Researcher: The target is the putative ATP synthase B chain from Sulfurihydrogenibium.

Target sequence: MGRISSQILKELLDKIDRLVLEAQISEESYYLEDLGKLVNEIEGYLQNGLLDESSAKIILEKVQLISNIIQEKSNKIIKILEDKQKEEKLIQQAQKLLSEIV

Starting minibinder sequence: SSKKMKKIEKRAKEAKKYADYLQKEYKKAKKKGDAKKLRKINKKTQELREEVEEILEEVEEEAEEDEDEEEEVPSFYIIAIQILLKLNAFFFL

The predicted pose of the binder on its target:
Amino acid sequence: MGRISSQILKELLDKIDRLVLEAQISEESYYLEDLGKLVNEIEGYLQNGLLDESSAKIILEKVQLISNIIQEKSNKIIKILEDKQKEEKLIQQAQKLLSEIV
Amino acid sequence: SSKKMKKIEKRAKEAKKYADYLQKEYKKAKKKGDAKKLRKINKKTQELREEVEEILEEVEEEAEEDEDEEEEVPSFYIIAIQILLKLNAFFFL
Repeated sequence: MGRISSQILKELLDKIDRLVLEAQISEESYYLEDLGKLVNEIEGYLQNGLLDESSAKIILEKVQLISNIIQEKSNKIIKILEDKQKEEKLIQQAQKLLSEIV
Repeated sequence: SSKKMKKIEKRAKEAKKYADYLQKEYKKAKKKGDAKKLRKINKKTQELREEVEEILEEVEEEAEEDEDEEEEVPSFYIIAIQILLKLNAFFFL
């Protein structure tokens, strides 16, 4: 008796599909607010036992897709941060060596 | 068998606890701006995503062998979604 309707499920899957596309295309983080809202919506359905097996499997497959995209974007951002921190250390070392020569 | 499914269930619950642990470590590393630690945590989140996929494969294989266990499969989909959503949320911590 407590299952989400097919229309609600379709609207949820459409939201996920749009987020996957936005995550693939956008370098901006605008989609993060929509992802947070989507996470809360899905967790609400889970806690209230509103997803049957087929719905849960379809949602899981789509969540795995966005999960892979998010992992790759996070790796890139952290790599940039790490490279900047290495560069800052090298600049500091060079400045220290120069001050010691004088 | 029920024994195999209980072992898989324990593994899934441990994976969920590990995701909670990684979230706490990610928050600390991000606050400090510790890029090396963040990269190490991201490598572990990738390994955890792969662990979730392995758990799901084992659940589906076990359910093919034992019709009574098929009723337990949806609970593993739910746990997997919970883990993956938590890992995805790190991005906006």

Modeller: Nothing here is measured; every structure and outcome is a prediction.

Researcher: Characterise the binding outcome of N42Q+F92G in the binder.

Modeller: Impaired binding is predicted, so the starting design remains the template, our running best. In helix 2, Gln42 keeps the hydrogen bonds to target Ser74 and Asn75 but loses the backbone bond to Gln71. In helix 3, glycine removes the ring that lies against target Leu32, Leu35 and Gly36. Lost hydrophobic cover may matter, but neither substitution is isolated.

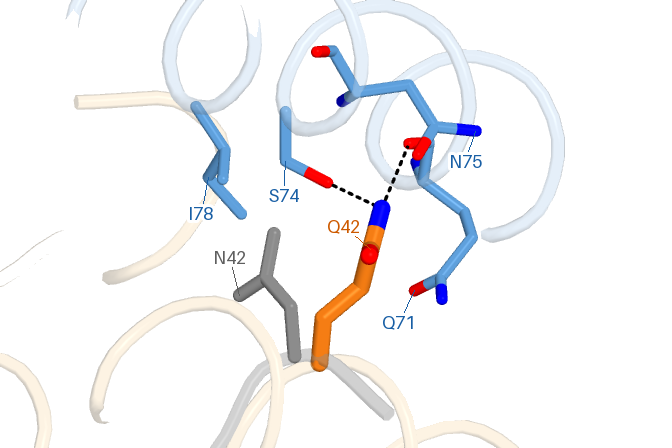
N42Q beside target Gln71, Ser74, Asn75 and Ile78, with the old side chain gray, the new one orange and target residues blue. Dashes in these pictures mark polar contacts in a single prediction; the description keeps to bonds found in a majority of the models.

Researcher: What is expected of L87Y relative to the template?

Modeller: Binding is expected to be impaired. Neither side chain at this helix 3 position holds a target contact. Elsewhere, binder Glu60 gains a salt bridge to target Lys57, while some packing against target Ile59, Gln71 and Ile77 goes. Any effect seems indirect.

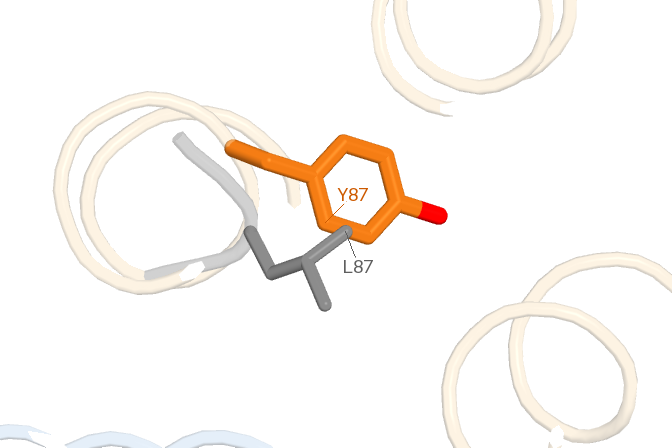
L87Y, with no target residue near enough to draw.

Researcher: Would R39Y+Y77E bind better or worse?

Modeller: Far worse, by prediction. Binder position 39, in helix 2, trades its salt bridge with target Glu82 for packing against target Ile78. In helix 3, Glu77 still meets target Lys57 and Leu60 but no longer target Glu53. The lost bridge and a charge replacing a ring beside leucine could both contribute.

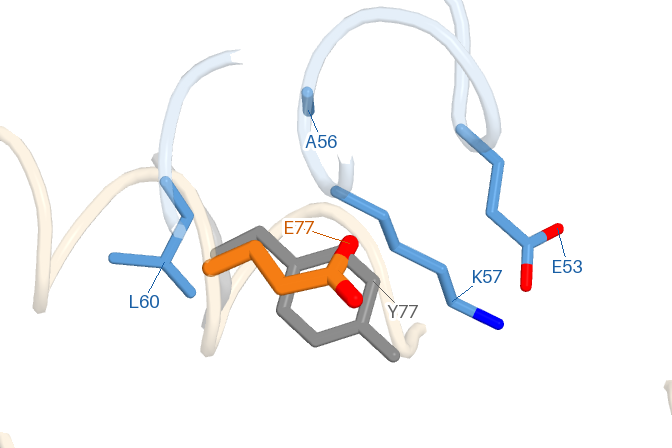
Y77E with target Glu53, Ala56, Lys57 and Leu60.

Researcher: Categorise R39N+N42S by its effect on affinity.

Modeller: Affinity-reducing, as modelled. The bridge to target Glu82 goes again. The shorter binder Ser42 hydrogen-bonds to target Gln71 and Asn75 but gives up Ser74 and Ile78. Binder Phe91 and Phe92 also lose some packing, so the cause is not isolated.

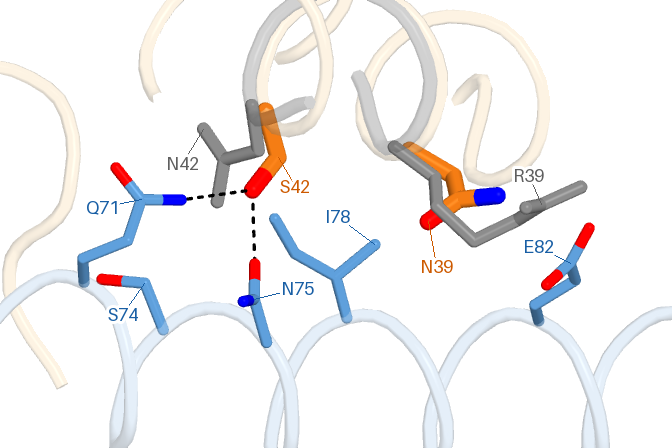
R39N+N42S with target Gln71, Ser74, Asn75, Ile78 and Glu82.

Researcher: How would you characterise K4R?

Modeller: Predicted binding is essentially unchanged. This helix 1 substitution keeps the positive charge, and neither residue steadily touches the target. Neutral steps are not carried forward.

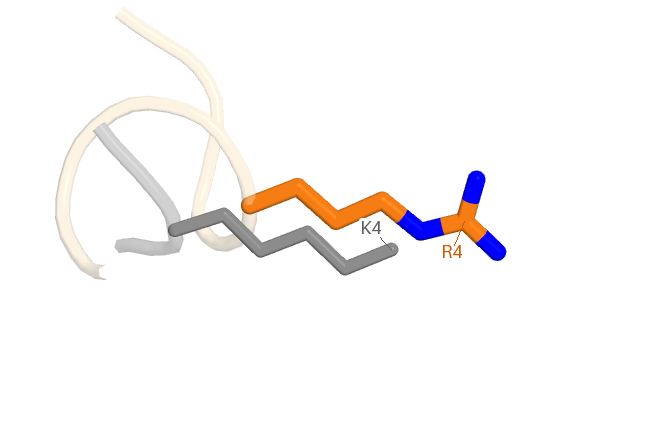
K4R, with no target residue within drawing range.

Researcher: Report the expected outcome of V73K.

Modeller: Likely comparable to the template. Binder Val73, in helix 3, only grazes target Glu53, and lysine finds no lasting partner despite its complementary charge.

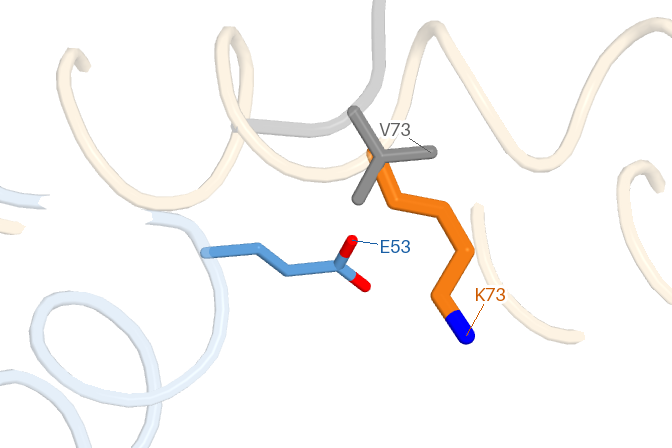
V73K with target Glu53.

Researcher: I'm deciding whether to order L85I. Is it better or worse?

Modeller: Worse; predicted binding drops. Binder Leu85, in helix 3, sits against target Val39, Ile42 and Val63. Isoleucine exchanges target Ile42 for Leu35, and binder Ile81 loses target Ile59. Branching closer to the backbone may fit this hydrophobic patch less well.

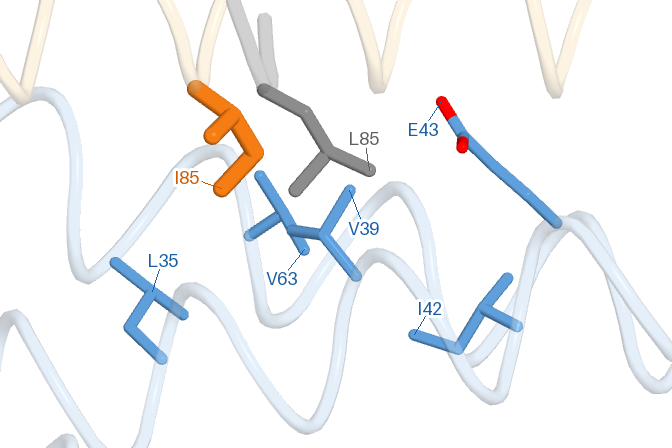
L85I with target Leu35, Val39, Ile42, Glu43 and Val63.

Researcher: Which category does N42Q+F91L fall into?

Modeller: It is computed to reduce affinity. Binder Phe91, near the end of helix 3, spans target Leu32, Ile70, Ser74 and Ile77, whereas leucine reaches only Ile70. Binder Gln42 loses the hydrogen bond to target Asn75, and binder Thr45 loses its bond to target Gln71, as in the earlier N42Q step. Either substitution could be responsible.

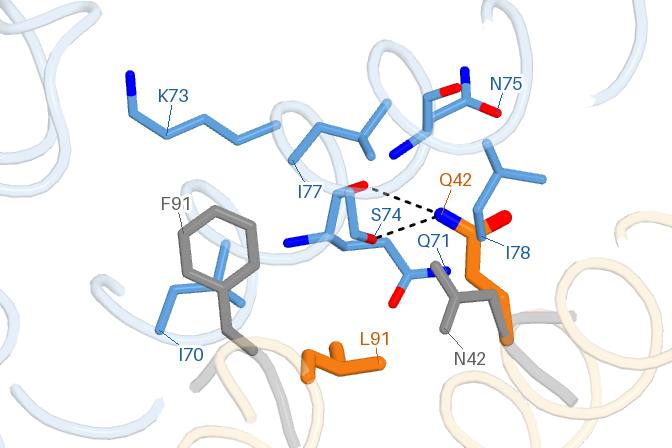
N42Q+F91L with target Ile70, Gln71, Ser74, Asn75 and Ile77.

Researcher: Characterise the outcome of A89K.

Modeller: Improved binding is predicted, and this becomes the template. Binder Ala89, in helix 3, has no steady target contact. Lysine reaches target Val39 and forms a salt bridge with target Glu43. It probably suits this site because its hydrocarbon stem can cover the valine while its charged tip meets the acid.

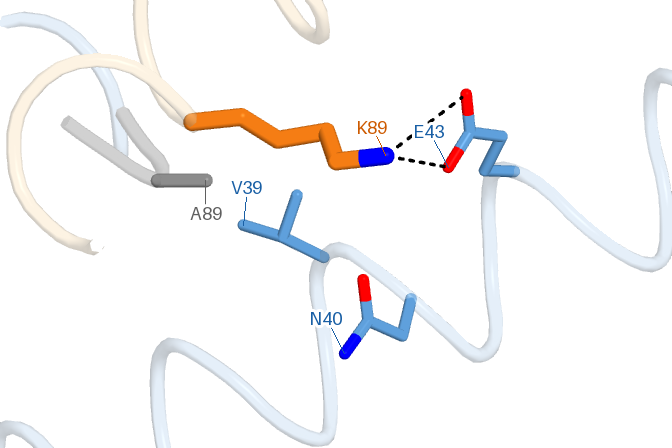
A89K with target Val39, Asn40 and Glu43.

Researcher: How is F91V expected to compare with that template?

Modeller: Likely comparable. Binder Val91 keeps target Leu32 but gives up Ile70, Lys73, Ser74 and Ile77. The ring's broad contact apparently contributes less than its extent suggests.

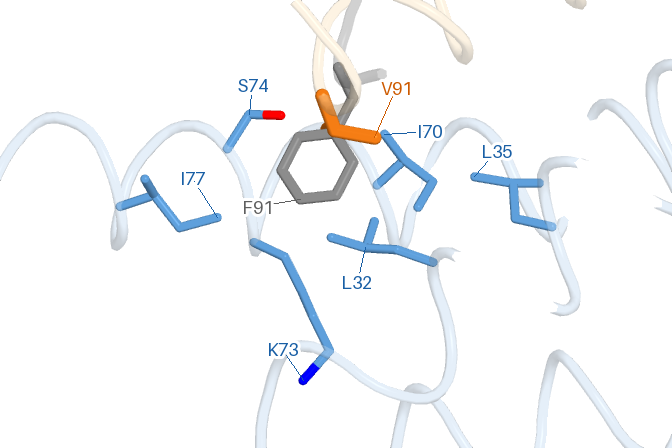
F91V with target Leu32, Ile70, Lys73, Ser74 and Ile77.

Researcher: Would R49K be a better or worse binder?

Modeller: Worse, according to the prediction. Binder Arg49, in helix 2, hydrogen-bonds to target Ser67 and Gln71. Lysine holds only Ser67, and binder Thr45 also lets go of target Gln71. Keeping the positive charge evidently does not preserve this polar network.

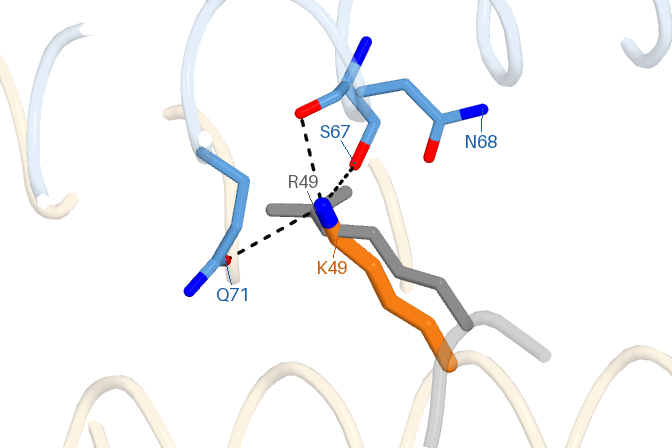
R49K with target Ser67, Asn68 and Gln71.

Researcher: Categorise L84S+L85V.

Modeller: Strongly affinity-reducing, as predicted. Binder Leu84 rests on target Val63 and Gln64, which serine only brushes. Binder Val85 keeps target Val39 and Glu43 but loses Ile42 and Val63. Shrinking these neighbours together probably hollows out the hydrophobic centre of the interface.

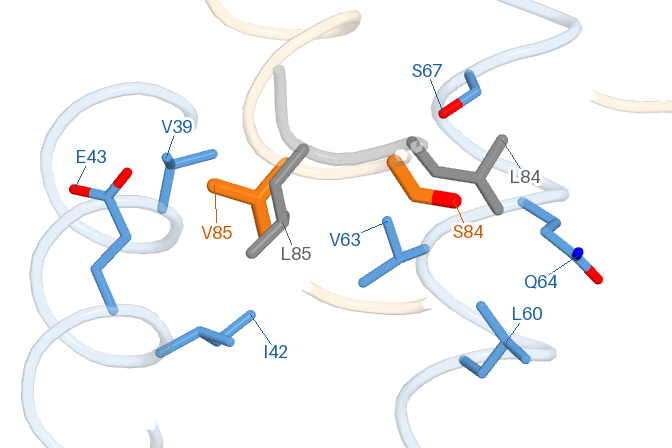
L84S+L85V with target Val39, Ile42, Glu43, Val63 and Gln64.

Researcher: What is the binding outcome of R49Q?

Modeller: About unchanged, as modelled. Binder Gln49 only skims target Ser67 and Gln71, so arginine's hydrogen bonds appear dispensable. Unlike lysine, glutamine leaves binder Thr45 bonded to target Gln71. That might explain the difference, though the contacts do not settle it.

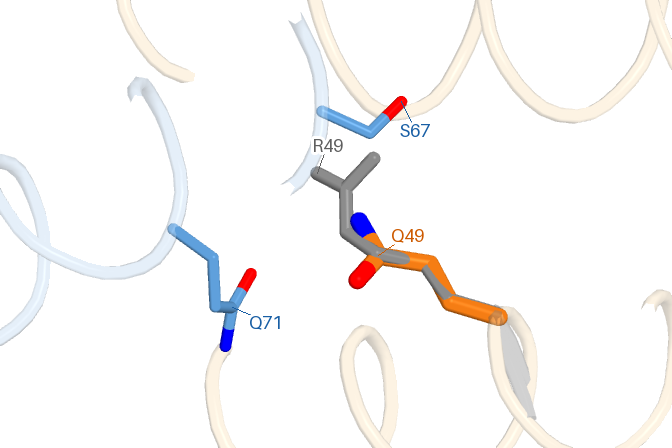
R49Q with target Ser67 and Gln71.

Researcher: Report the expectation for I78V+K89F.

Modeller: Binding is expected to be impaired relative to the template. Binder Val78, in helix 3, still meets target Leu46. Binder Phe89 retains target Val39 but cannot form the salt bridge to Glu43. That loss is the likelier cause, although the substitutions come together.

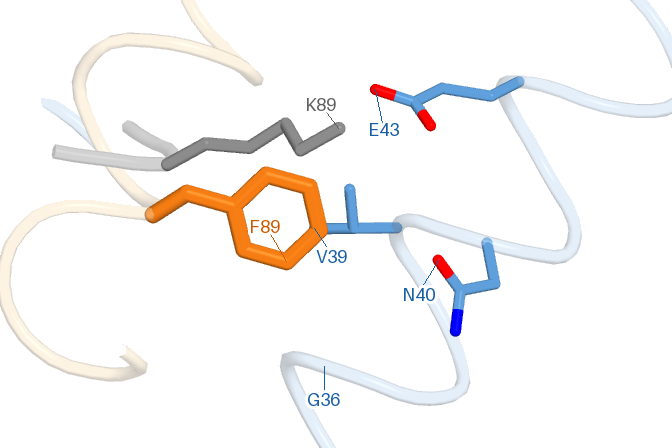
K89F with target Gly36, Val39, Asn40 and Glu43.

Researcher: If I order R39E+N42L, should I expect better or worse binding?

Modeller: Worse; computed binding drops. Binder Glu39 puts a negative charge beside target Glu82, replacing the salt bridge. Binder Leu42 exchanges hydrogen bonds for packing against target Ile77 and Ile78. The pose shifts and binder Lys43 now pairs with target Glu82, apparently without making up the loss.

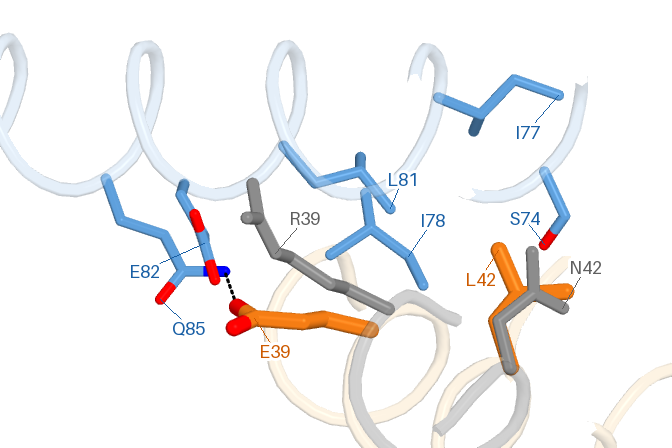
R39E+N42L with target Ile77, Ile78, Glu82 and Gln85, the old binder laid onto the new pose.

Researcher: How would you categorise R49H+E53L?

Modeller: A large reduction in predicted affinity. Binder His49 loses arginine's hydrogen bonds and only grazes target Gln64, Ser67 and Asn68. Binder Leu53, also in helix 2, settles against target Gln64, which the glutamate hardly reaches. Elsewhere, binder Ala35 loses its backbone bond to target Gln85, and binder Glu60 nears both target Glu53 and Lys57. The cost may come from this wider rearrangement.

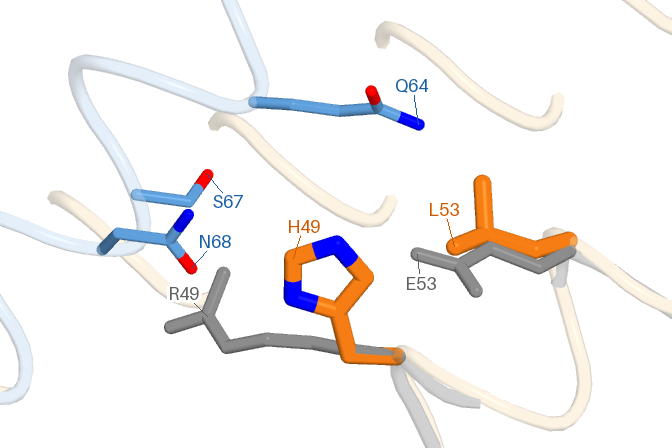
R49H+E53L with target Gln64, Ser67 and Asn68, the old binder laid onto the new pose.

Researcher: Characterise I78T.

Modeller: Predicted binding stays about the same. Binder Thr78 touches target Leu46 as isoleucine does, suggesting that a smaller, partly polar side chain suffices here.

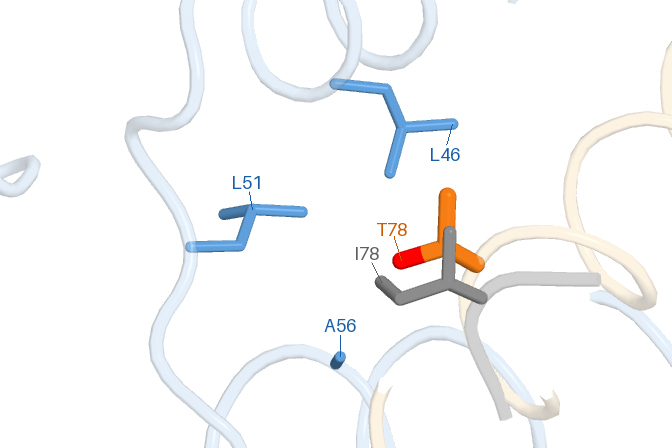
I78T with target Leu46, Leu51 and Ala56.

Researcher: What do you expect from N42M+P74A against the template?

Modeller: Comparable binding is expected. Binder Met42 loses the hydrogen bonds to target Ser74 and Asn75, but keeps the backbone bond to Gln71 and leans on target Ile78. Binder Ala74, in helix 3, meets target Glu53 as proline does. Asparagine's side-chain bonds seem replaceable, at least in this pairing.

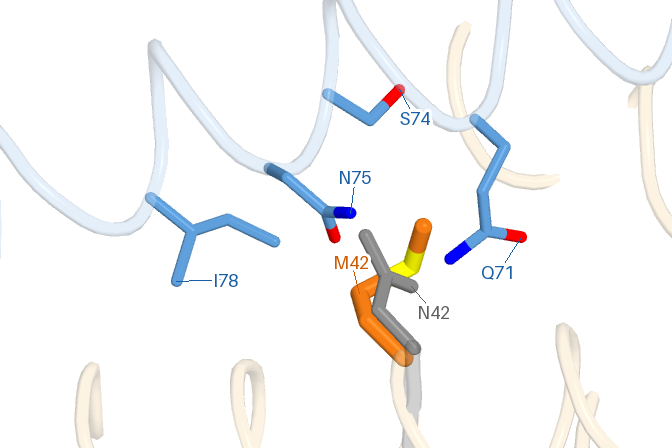
N42M with target Gln71, Ser74, Asn75 and Ile78.

Researcher: Does N88L+F92L bind better or worse?

Modeller: Better; predicted binding improves, and this becomes the template. In helix 3, Leu88 gives up asparagine's hydrogen bond to target Ser67, still lies against Ser67 and Ile70, and adds Ile66. Binder Leu92 keeps target Leu32 and Leu35 while releasing Gly36 and Ile70. Binder Arg49 also gains a hydrogen bond to target Asn68. A closer hydrophobic fit is plausible, but the credit belongs to the pair.

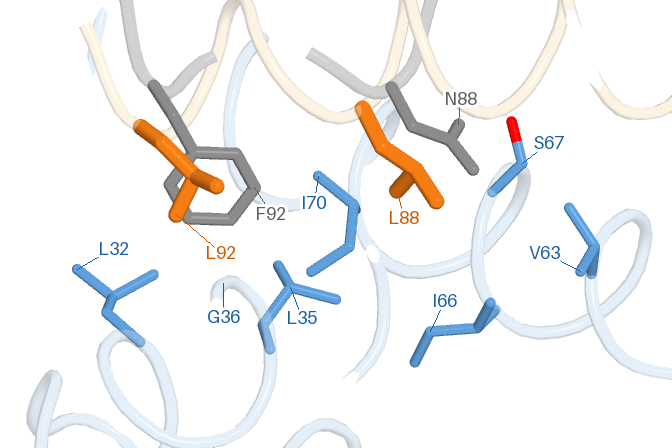
N88L+F92L with target Leu32, Leu35, Ile66, Ser67 and Ile70.

Researcher: Which design is best overall?

Modeller: The one carrying N88L+A89K+F92L. It is predicted to bind far better than the start, with a confidently modelled interface.

Final sequence: SSKKMKKIEKRAKEAKKYADYLQKEYKKAKKKGDAKKLRKINKKTQELREEVEEILEEVEEEAEEDEDEEEEVPSFYIIAIQILLKLLKFFLL

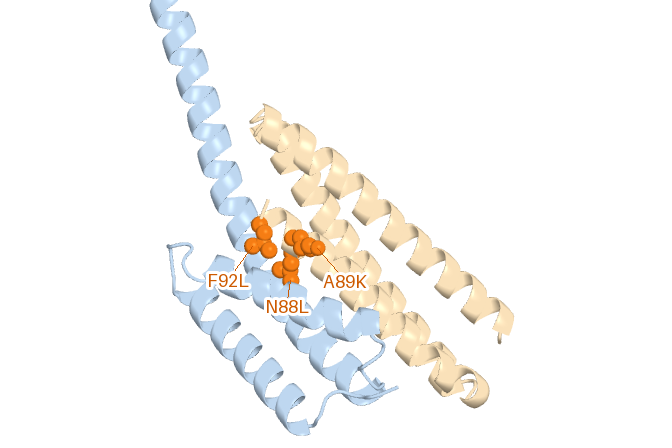
The whole final complex, with the target pale blue, the binder pale orange and side chains that differ from the start as orange spheres.

Researcher: What does this target want from a binder?

Modeller: The predictions favor a largely hydrophobic face on helix 3. Binder Tyr77, Ile81, Leu84 and Leu85 cover the target surface around Val39, Ile42, Leu46, Leu60 and Val63, with leucine preferred over isoleucine at 85. Leucines at binder positions 88 and 92 are favored together, and lysine at 89, pairing with target Glu43, is the only gain traced to a single substitution.

Helix 2 supplies more polar contacts: binder Arg39 pairs with target Glu82, while binder Asn42, Thr45 and Arg49 hydrogen-bond along the target from Ser67 to Asn75. Every step replacing Arg39 fares worse, though none replaces it alone. The binder tolerates glutamine at 49, threonine at 78, valine at 91, and methionine at 42 alongside alanine at 74.

The predictions argue against shrinking binder positions 84 and 85 together, removing the salt bridges at 39 and 89, and placing lysine at 49 or tyrosine at 87. They also strongly disfavor the pairs R39Y+Y77E and R49H+E53L.